The target is a glutaredoxin family protein from sulfur-oxidizing symbionts.

Target sequence: MVRLEFYYREGCHLCESMWHELGDYRSRNNLEFSCIDISRDESLETRYGDMVPVLAHGERVIGNYFLDPELLDAFLVNPD

Its site spans a helical face (H13, E16, W19, H20), neighbouring strands (R3, Y8, E32 to C35, D37) and loops carrying E10 and R40.

The binder is an antibody Fv, starting as: VH: QVQLVQSGGGVVQPGRSLKLSCLASGYNLDSYVINWVKQRPGRGLEWIGRIIVAKNKIHYNQDFKDRFTISRDKSKNTLYLQMNSLRPEDTAVYYCARQFIVHLKDWGQGTLVTVSS VL: DIQMTQSPSTLSASVGDRVTITCKASENIDTAASWYQQKPGKAPKLLIYGASLLKTGVPSRFSGSGSGTDFTLTISSLQPDDFATYYCGQIDDDWNTFGQGTKVEVK

Here is the predicted structure of the unmutated complex.
Amino acid sequence: MVRLEFYYREGCHLCESMWHELGDYRSRNNLEFSCIDISRDESLETRYGDMVPVLAHGERVIGNYFLDPELLDAFLVNPD
Amino acid sequence: QVQLVQSGGGVVQPGRSLKLSCLASGYNLDSYVINWVKQRPGRGLEWIGRIIVAKNKIHYNQDFKDRFTISRDKSKNTLYLQMNSLRPEDTAVYYCARQFIVHLKDWGQGTLVTVSS
Amino acid sequence: DIQMTQSPSTLSASVGDRVTITCKASENIDTAASWYQQKPGKAPKLLIYGASLLKTGVPSRFSGSGSGTDFTLTISSLQPDDFATYYCGQIDDDWNTFGQGTKVEVK
Repeated sequence: MVRLEFYYREGCHLCESMWHELGDYRSRNNLEFSCIDISRDESLETRYGDMVPVLAHGERVIGNYFLDPELLDAFLVNPD
Repeated sequence: QVQLVQSGGGVVQPGRSLKLSCLASGYNLDSYVINWVKQRPGRGLEWIGRIIVAKNKIHYNQDFKDRFTISRDKSKNTLYLQMNSLRPEDTAVYYCARQFIVHLKDWGQGTLVTVSS
Repeated sequence: DIQMTQSPSTLSASVGDRVTITCKASENIDTAASWYQQKPGKAPKLLIYGASLLKTGVPSRFSGSGSGTDFTLTISSLQPDDFATYYCGQIDDDWNTFGQGTKVEVK
């Protein structure tokens, strides 16, 4: 079970698009996603504010702005 | 800003069919996920299903799957709820609502359907 | 599917009262809980998303809290405009579920 964080902001069109594109990944039995709106979290706004949407695993950023399936698939081969 | 304008309700007899419309305005319809929600008089909210417009993928509450069909007309920016074999317990207000990520951000005004002899 | 169990079903309160409504999810949903307000004859409106984030334009007397399975909506000082029915909700890839609703009535 691999847990990924999806960082977004309310009203973010790129965030909406990436979330939709992640649909096939979200249907997989070995993946879980946490949806985290970065608004009003000063630490997350500092770290990710100019980067949303961000797909991450812990402190490791897998990608941002647009989903790159090749990068995500490569990460999922060896998530540690 | 997203607006959802609903239409198509009315009074129908049991066994008949009715098609509800939800006209979406604002941003590109392909980016939308539209949910349909039922509310019987004096009752709570009940989810019917959703359409992920970009993928033309539809998910249903199993309680409605046999009689209700969700569809779209991309050329008119319109989502539909086709309701067949209507029963008195289908008497309700029906809402369409736009999902943003994991919450229902924008709601239509609702359409009343009354199923009565 | 994930069940949302809301309480109380009805709450009698006076203007100025602190009102608290709770919602329990049958599974861990992190902070992905939402709260909706509905007045008679009107569509629901989103008040709070992400458990604690106020939608733009929602008065600051509304607040939300919780994570995991236990969530709370609080109205710090009830106003006449706040007499309504409140629903919690959650969305996952399989289902969209709502709490049963809490009707906040004039005492």

Numbering is sequential along each chain. Binder residues are labelled heavy-chain or light-chain, and unlabelled residues belong to the target. All structures and effects on binding are computed predictions, not measurements.

## Step 1: Two aromatics and an acid

Heavy-chain F100Y with light-chain D30N+Y49Q is predicted to bind far worse than the start. Originally, heavy-chain F100 lies against Y8, E16 and the E10 to C12 loop, light-chain D30 pairs with R3, and light-chain Y49 meets E10 and D37. The variant cannot be placed reliably on the target, so the cause is unresolved.

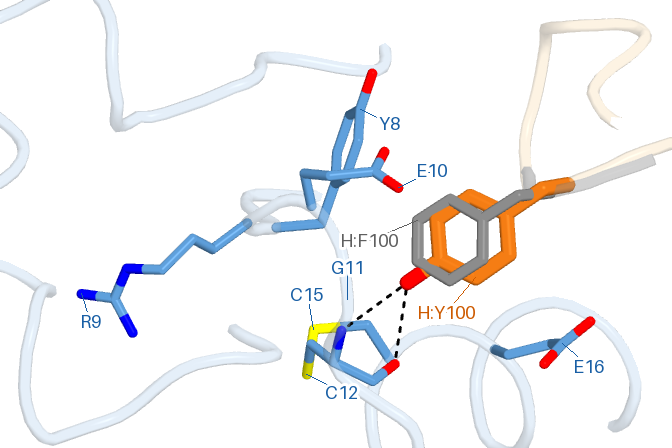
Heavy-chain F100Y near Y8, E10 and E16, with the old side chain gray, the new one orange and target residues blue. Dashes in these pictures mark polar contacts in a single prediction; the text goes by what most predictions agree on, which may be fewer bonds.

## Step 2: Charges around E10

Heavy-chain H103K+K105D is predicted to bind more weakly than the start. Heavy-chain K103 turns a hydrogen bond to E10 into a salt bridge, but heavy-chain D105 replaces an existing bridge with a like charge. Repulsion probably outweighs the gain, and hydrogen bonds to H20 also disappear.

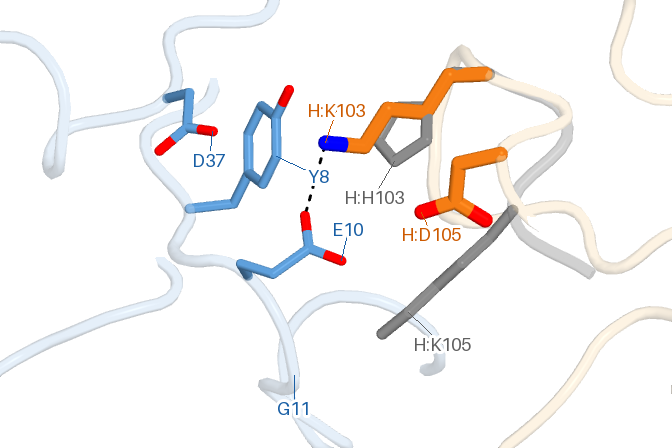
Heavy-chain H103K+K105D beside Y8, E10 and D37.

## Step 3: Proline, glycine and methionine

Heavy-chain V33P+R98G with light-chain L54M is predicted to bind far more weakly than the start. The original side chains touch H20, form a salt bridge with E16 and graze R40, respectively. No dependable complex emerges. Losing the bridge or distorting the loop backbones could each be responsible.

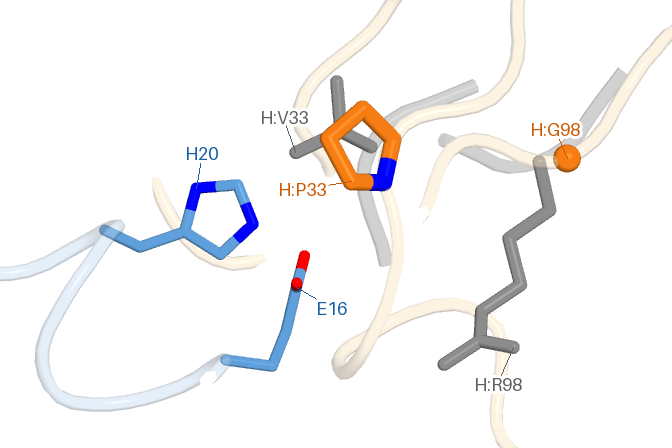
Heavy-chain V33P+R98G near E16 and H20.

## Step 4: Facing the strand

Heavy-chain D30S with light-chain T31N+D92Y is predicted to bind more tightly, and becomes the best design so far. Light-chain N31 hydrogen-bonds to the C35 backbone, where threonine hardly reached. Light-chain Y92 rests against F33 and bonds to its backbone, where aspartate had no lasting contact.

Heavy-chain position 30 stays out of contact, so the gain probably comes from gripping the strand. It comes despite the loss of the salt bridge between light-chain D93 and R26.

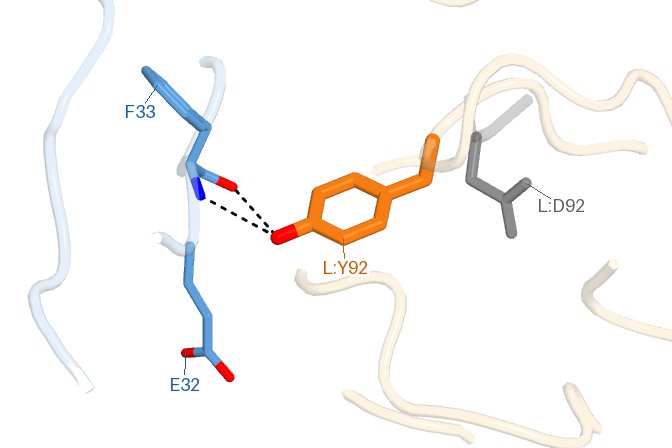
Light-chain D92Y beside E32 and F33.

## Step 5: A charge and a hydroxyl

Heavy-chain R98M with light-chain Y49F is predicted to bind far worse than the step 4 design. The edits remove the charge that pairs with E16 and the tyrosine hydroxyl, at a position that hydrogen-bonds to D37. These target acids may need polar partners, though there is no reliable pose to confirm it.

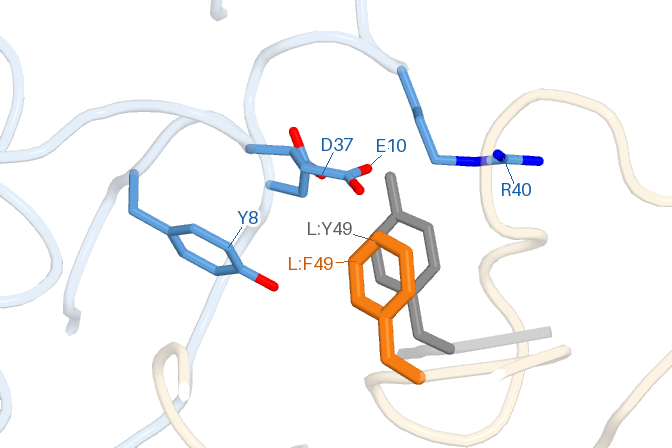
Light-chain Y49F among Y8, E10, D37 and R40.

## Step 6: Two aliphatic positions

With heavy-chain I101T and light-chain L53M, predicted binding is much weaker than for the best design so far. Heavy-chain I101 nestles among Y8, C15 and W19, while light-chain L53 touches D37 and R40. The variant's placement is uncertain, but a smaller, polar threonine plausibly suits the hydrophobic patch at W19 poorly.

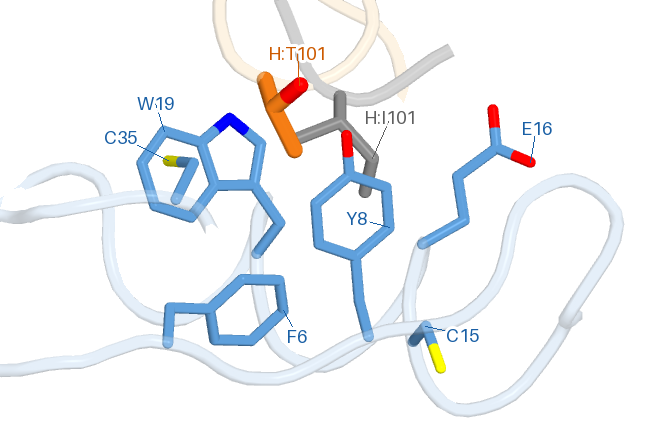
Heavy-chain I101T among F6, Y8, C15 and W19.

## Step 7: Arginine and valine

Heavy-chain H103R with light-chain D30V is predicted to bind better than the step 4 design, and both edits are carried forward. Where histidine only brushed E10, arginine forms a salt bridge and also hydrogen-bonds to Y8. Light-chain V30 gives up a bridge to R3 and a hydrogen bond to S34, and lies along E32, F33 and S34. Removing an acid near E32 may help, but the two edits' shares are not separated.

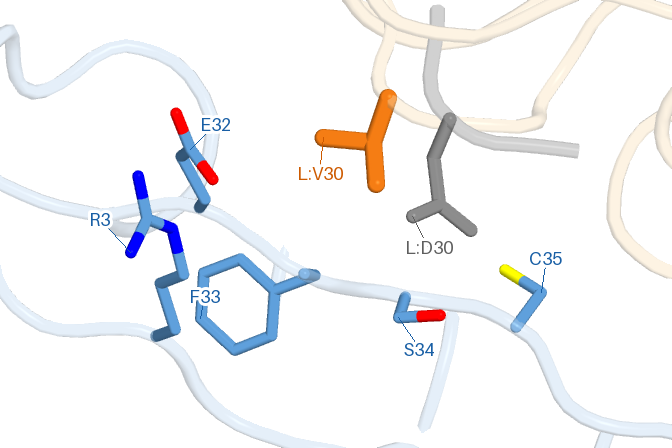
Light-chain D30V near R3, E32, F33 and S34.

## Step 8: Ring substitutions

Heavy-chain Y27H with light-chain N31Y+L53W is predicted to bind far worse than the step 7 design. Light-chain Y31 loses the bond to the C35 backbone, and heavy-chain H27 loses a faint contact with H13. Light-chain W53 reaches I36 and D37 as well as R40, yet this wider contact does not compensate. The missing backbone bond is a plausible cause.

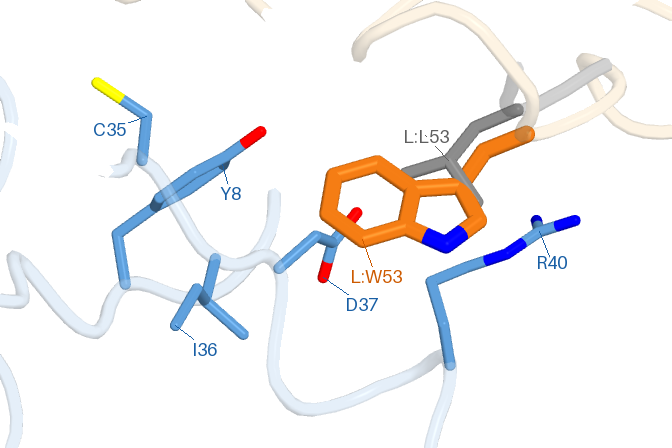
Light-chain L53W beside I36, D37 and R40.

## Step 9: Near E10 and D37

Heavy-chain R103S with light-chain Y49H is predicted to bind more weakly than the best design so far. Serine engages neither Y8 nor E10, and histidine only skims D37 and R40, to which tyrosine was hydrogen-bonded. Both replacements seem too short to keep those bonds.

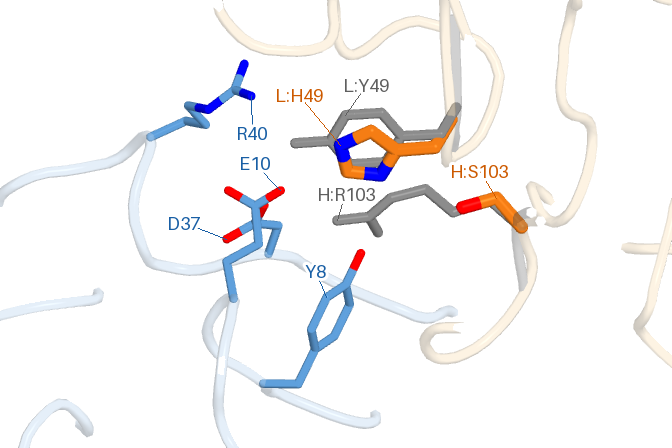
Light-chain Y49H and heavy-chain R103S near Y8, E10, D37 and R40.

## Step 10: Moving arginines

Heavy-chain S30R+Y32R+R103A is predicted to bind about as well as the step 7 design, which is retained. Alanine drops the bonds to Y8 and E10. Heavy-chain R30 finds no partner, heavy-chain R32 gains glancing contact with H13 and E16, and heavy-chain V102 now meets C35.

Either heavy-chain R103 is dispensable or the other changes offset its loss. If it is dispensable, the light-chain edits likely explain steps 7 and 9.

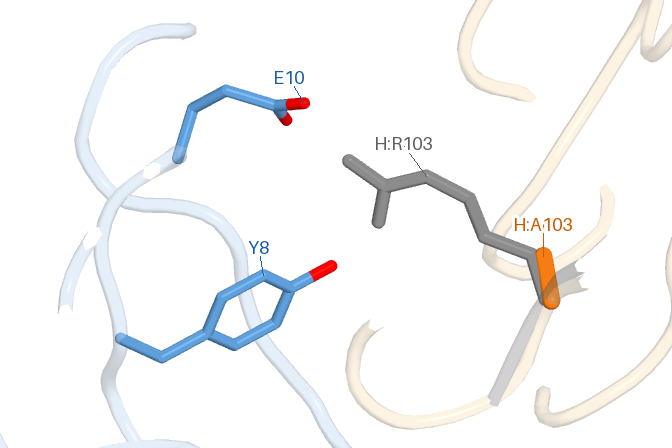
Heavy-chain R103A beside Y8 and E10.

## Step 11: Size and charge

For heavy-chain I101W with light-chain N28S+L53E, predicted binding is far worse than for the best design so far. The original side chains sit against the Y8 and W19 patch, hydrogen-bond to E32 and touch R40, respectively. No trustworthy pose results. Tryptophan may be too bulky, although both this step and step 6 also change light-chain L53.

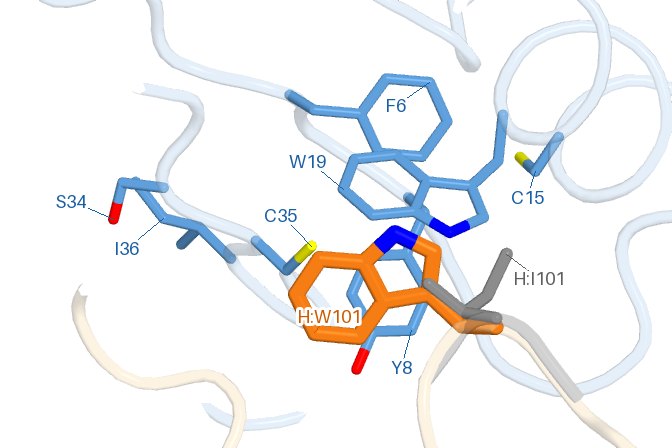
Heavy-chain I101W, laid onto the earlier design's pose, among F6, Y8, W19 and C35.

## Step 12: Along the helical face

Heavy-chain S31K+K55Y with light-chain D94I is predicted to bind worse than the step 7 design. Heavy-chain K31 still touches H13 but loses the hydrogen bond. Heavy-chain Y55 leans on H20 and trades a salt bridge with E21 for a hydrogen bond, while light-chain I94 gives up a bridge to R26. The added packing apparently does not repay the polar losses.

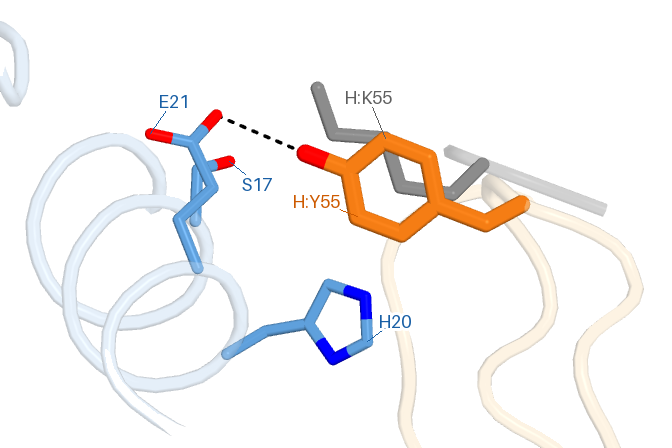
Heavy-chain K55Y near S17, H20 and E21.

## Step 13: Threonine, asparagine and leucine

Heavy-chain V33T with light-chain A32N+I91L is predicted to bind more tightly than the step 7 design, and replaces it. Threonine, similar in size to valine, loses contact with E16 but stays against H20 and adds a hydrogen bond to it. Light-chain N32 bonds to the F33 backbone and touches C35, where alanine made no stable contact.

Light-chain position 91 stays off the target, and light-chain D94 loses its bridge to R26, so the new hydrogen bonds are the likeliest source of the gain.

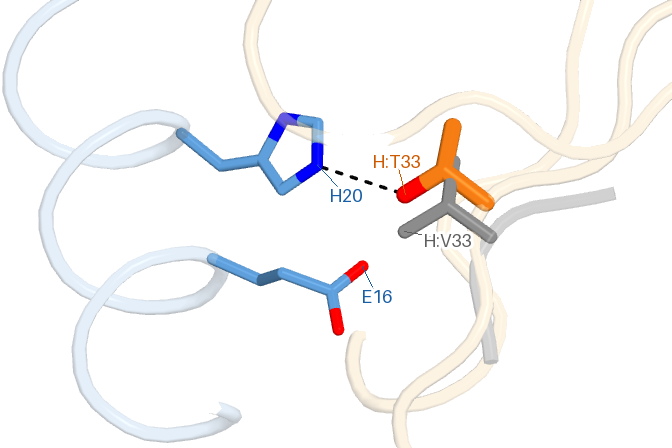
Heavy-chain V33T beside E16 and H20.

## Step 14: Two heavy-chain loops

Heavy-chain S31N+R103P is predicted to bind far more weakly than the step 13 design. Asparagine leaves H13 and only grazes E16, while proline loses Y8 and E10. Heavy-chain V102 and light-chain Y92 also come away from W19. Since alanine is tolerated in step 10, proline may be distorting CDR-H3, though the asparagine could contribute.

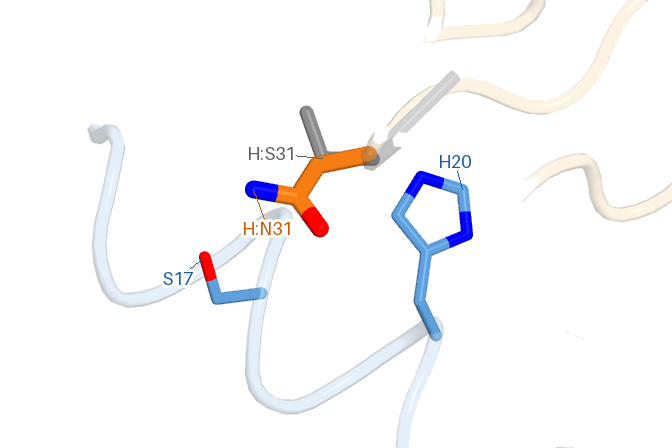
Heavy-chain S31N near S17 and H20, with the old binder laid onto the new pose.

## Step 15: Hydrophobic exchanges

Heavy-chain F100M with light-chain V30L+Y92F is predicted to bind far worse than the best design so far. Heavy-chain F100 covers Y8 to G11 and E16, whereas methionine keeps only E10. Light-chain F92 loses W19 and, lacking a hydroxyl, the bond to the F33 backbone. Light-chain L30 keeps valine's partners, which points to the two aromatic positions.

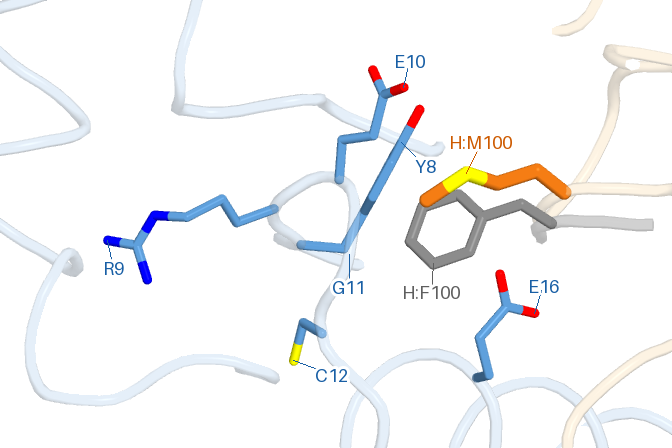
Heavy-chain F100M near Y8, R9, E10, G11 and E16.

## What the target wants

The best design overall comes from step 13 and is predicted to bind far better than the start, with a confidently modelled interface. It carries heavy-chain D30S+V33T+H103R and light-chain D30V+T31N+A32N+I91L+D92Y.

Final sequence: VH: QVQLVQSGGGVVQPGRSLKLSCLASGYNLSSYTINWVKQRPGRGLEWIGRIIVAKNKIHYNQDFKDRFTISRDKSKNTLYLQMNSLRPEDTAVYYCARQFIVRLKDWGQGTLVTVSS VL: DIQMTQSPSTLSASVGDRVTITCKASENIVNNASWYQQKPGKAPKLLIYGASLLKTGVPSRFSGSGSGTDFTLTISSLQPDDFATYYCGQLYDDWNTFGQGTKVEVK

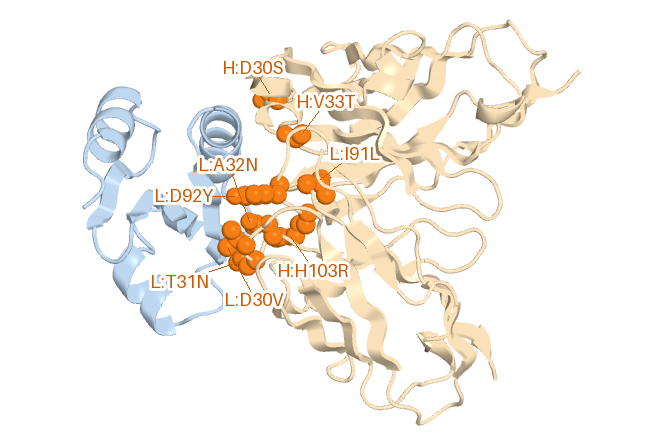
The final complex, with the target pale blue, the binder pale orange and side chains that differ from the start as orange spheres.

Because edits always come in groups, preferences at single positions are inferences. The predictions favor a hydrophobic CDR-H3 centre, with heavy-chain F100 against the E10 loop and heavy-chain I101 and V102 against W19. Along the E32 to C35 strand, they favor nonpolar light-chain V30 and side chains that hydrogen-bond to the target's backbone: light-chain N31, N32 and Y92. Around these, they favor positive heavy-chain R98 and K105 facing E16 and E10, and hydroxyls on heavy-chain T33 for H20 and light-chain Y49 for D37 and R40.

They argue against an acid beside E10, proline at heavy-chain position 103, reshaping heavy-chain F100 or I101, and removing the hydroxyls of light-chain Y49 and Y92. Light-chain L53 is also best kept, since every variant that changes it is predicted to bind far worse.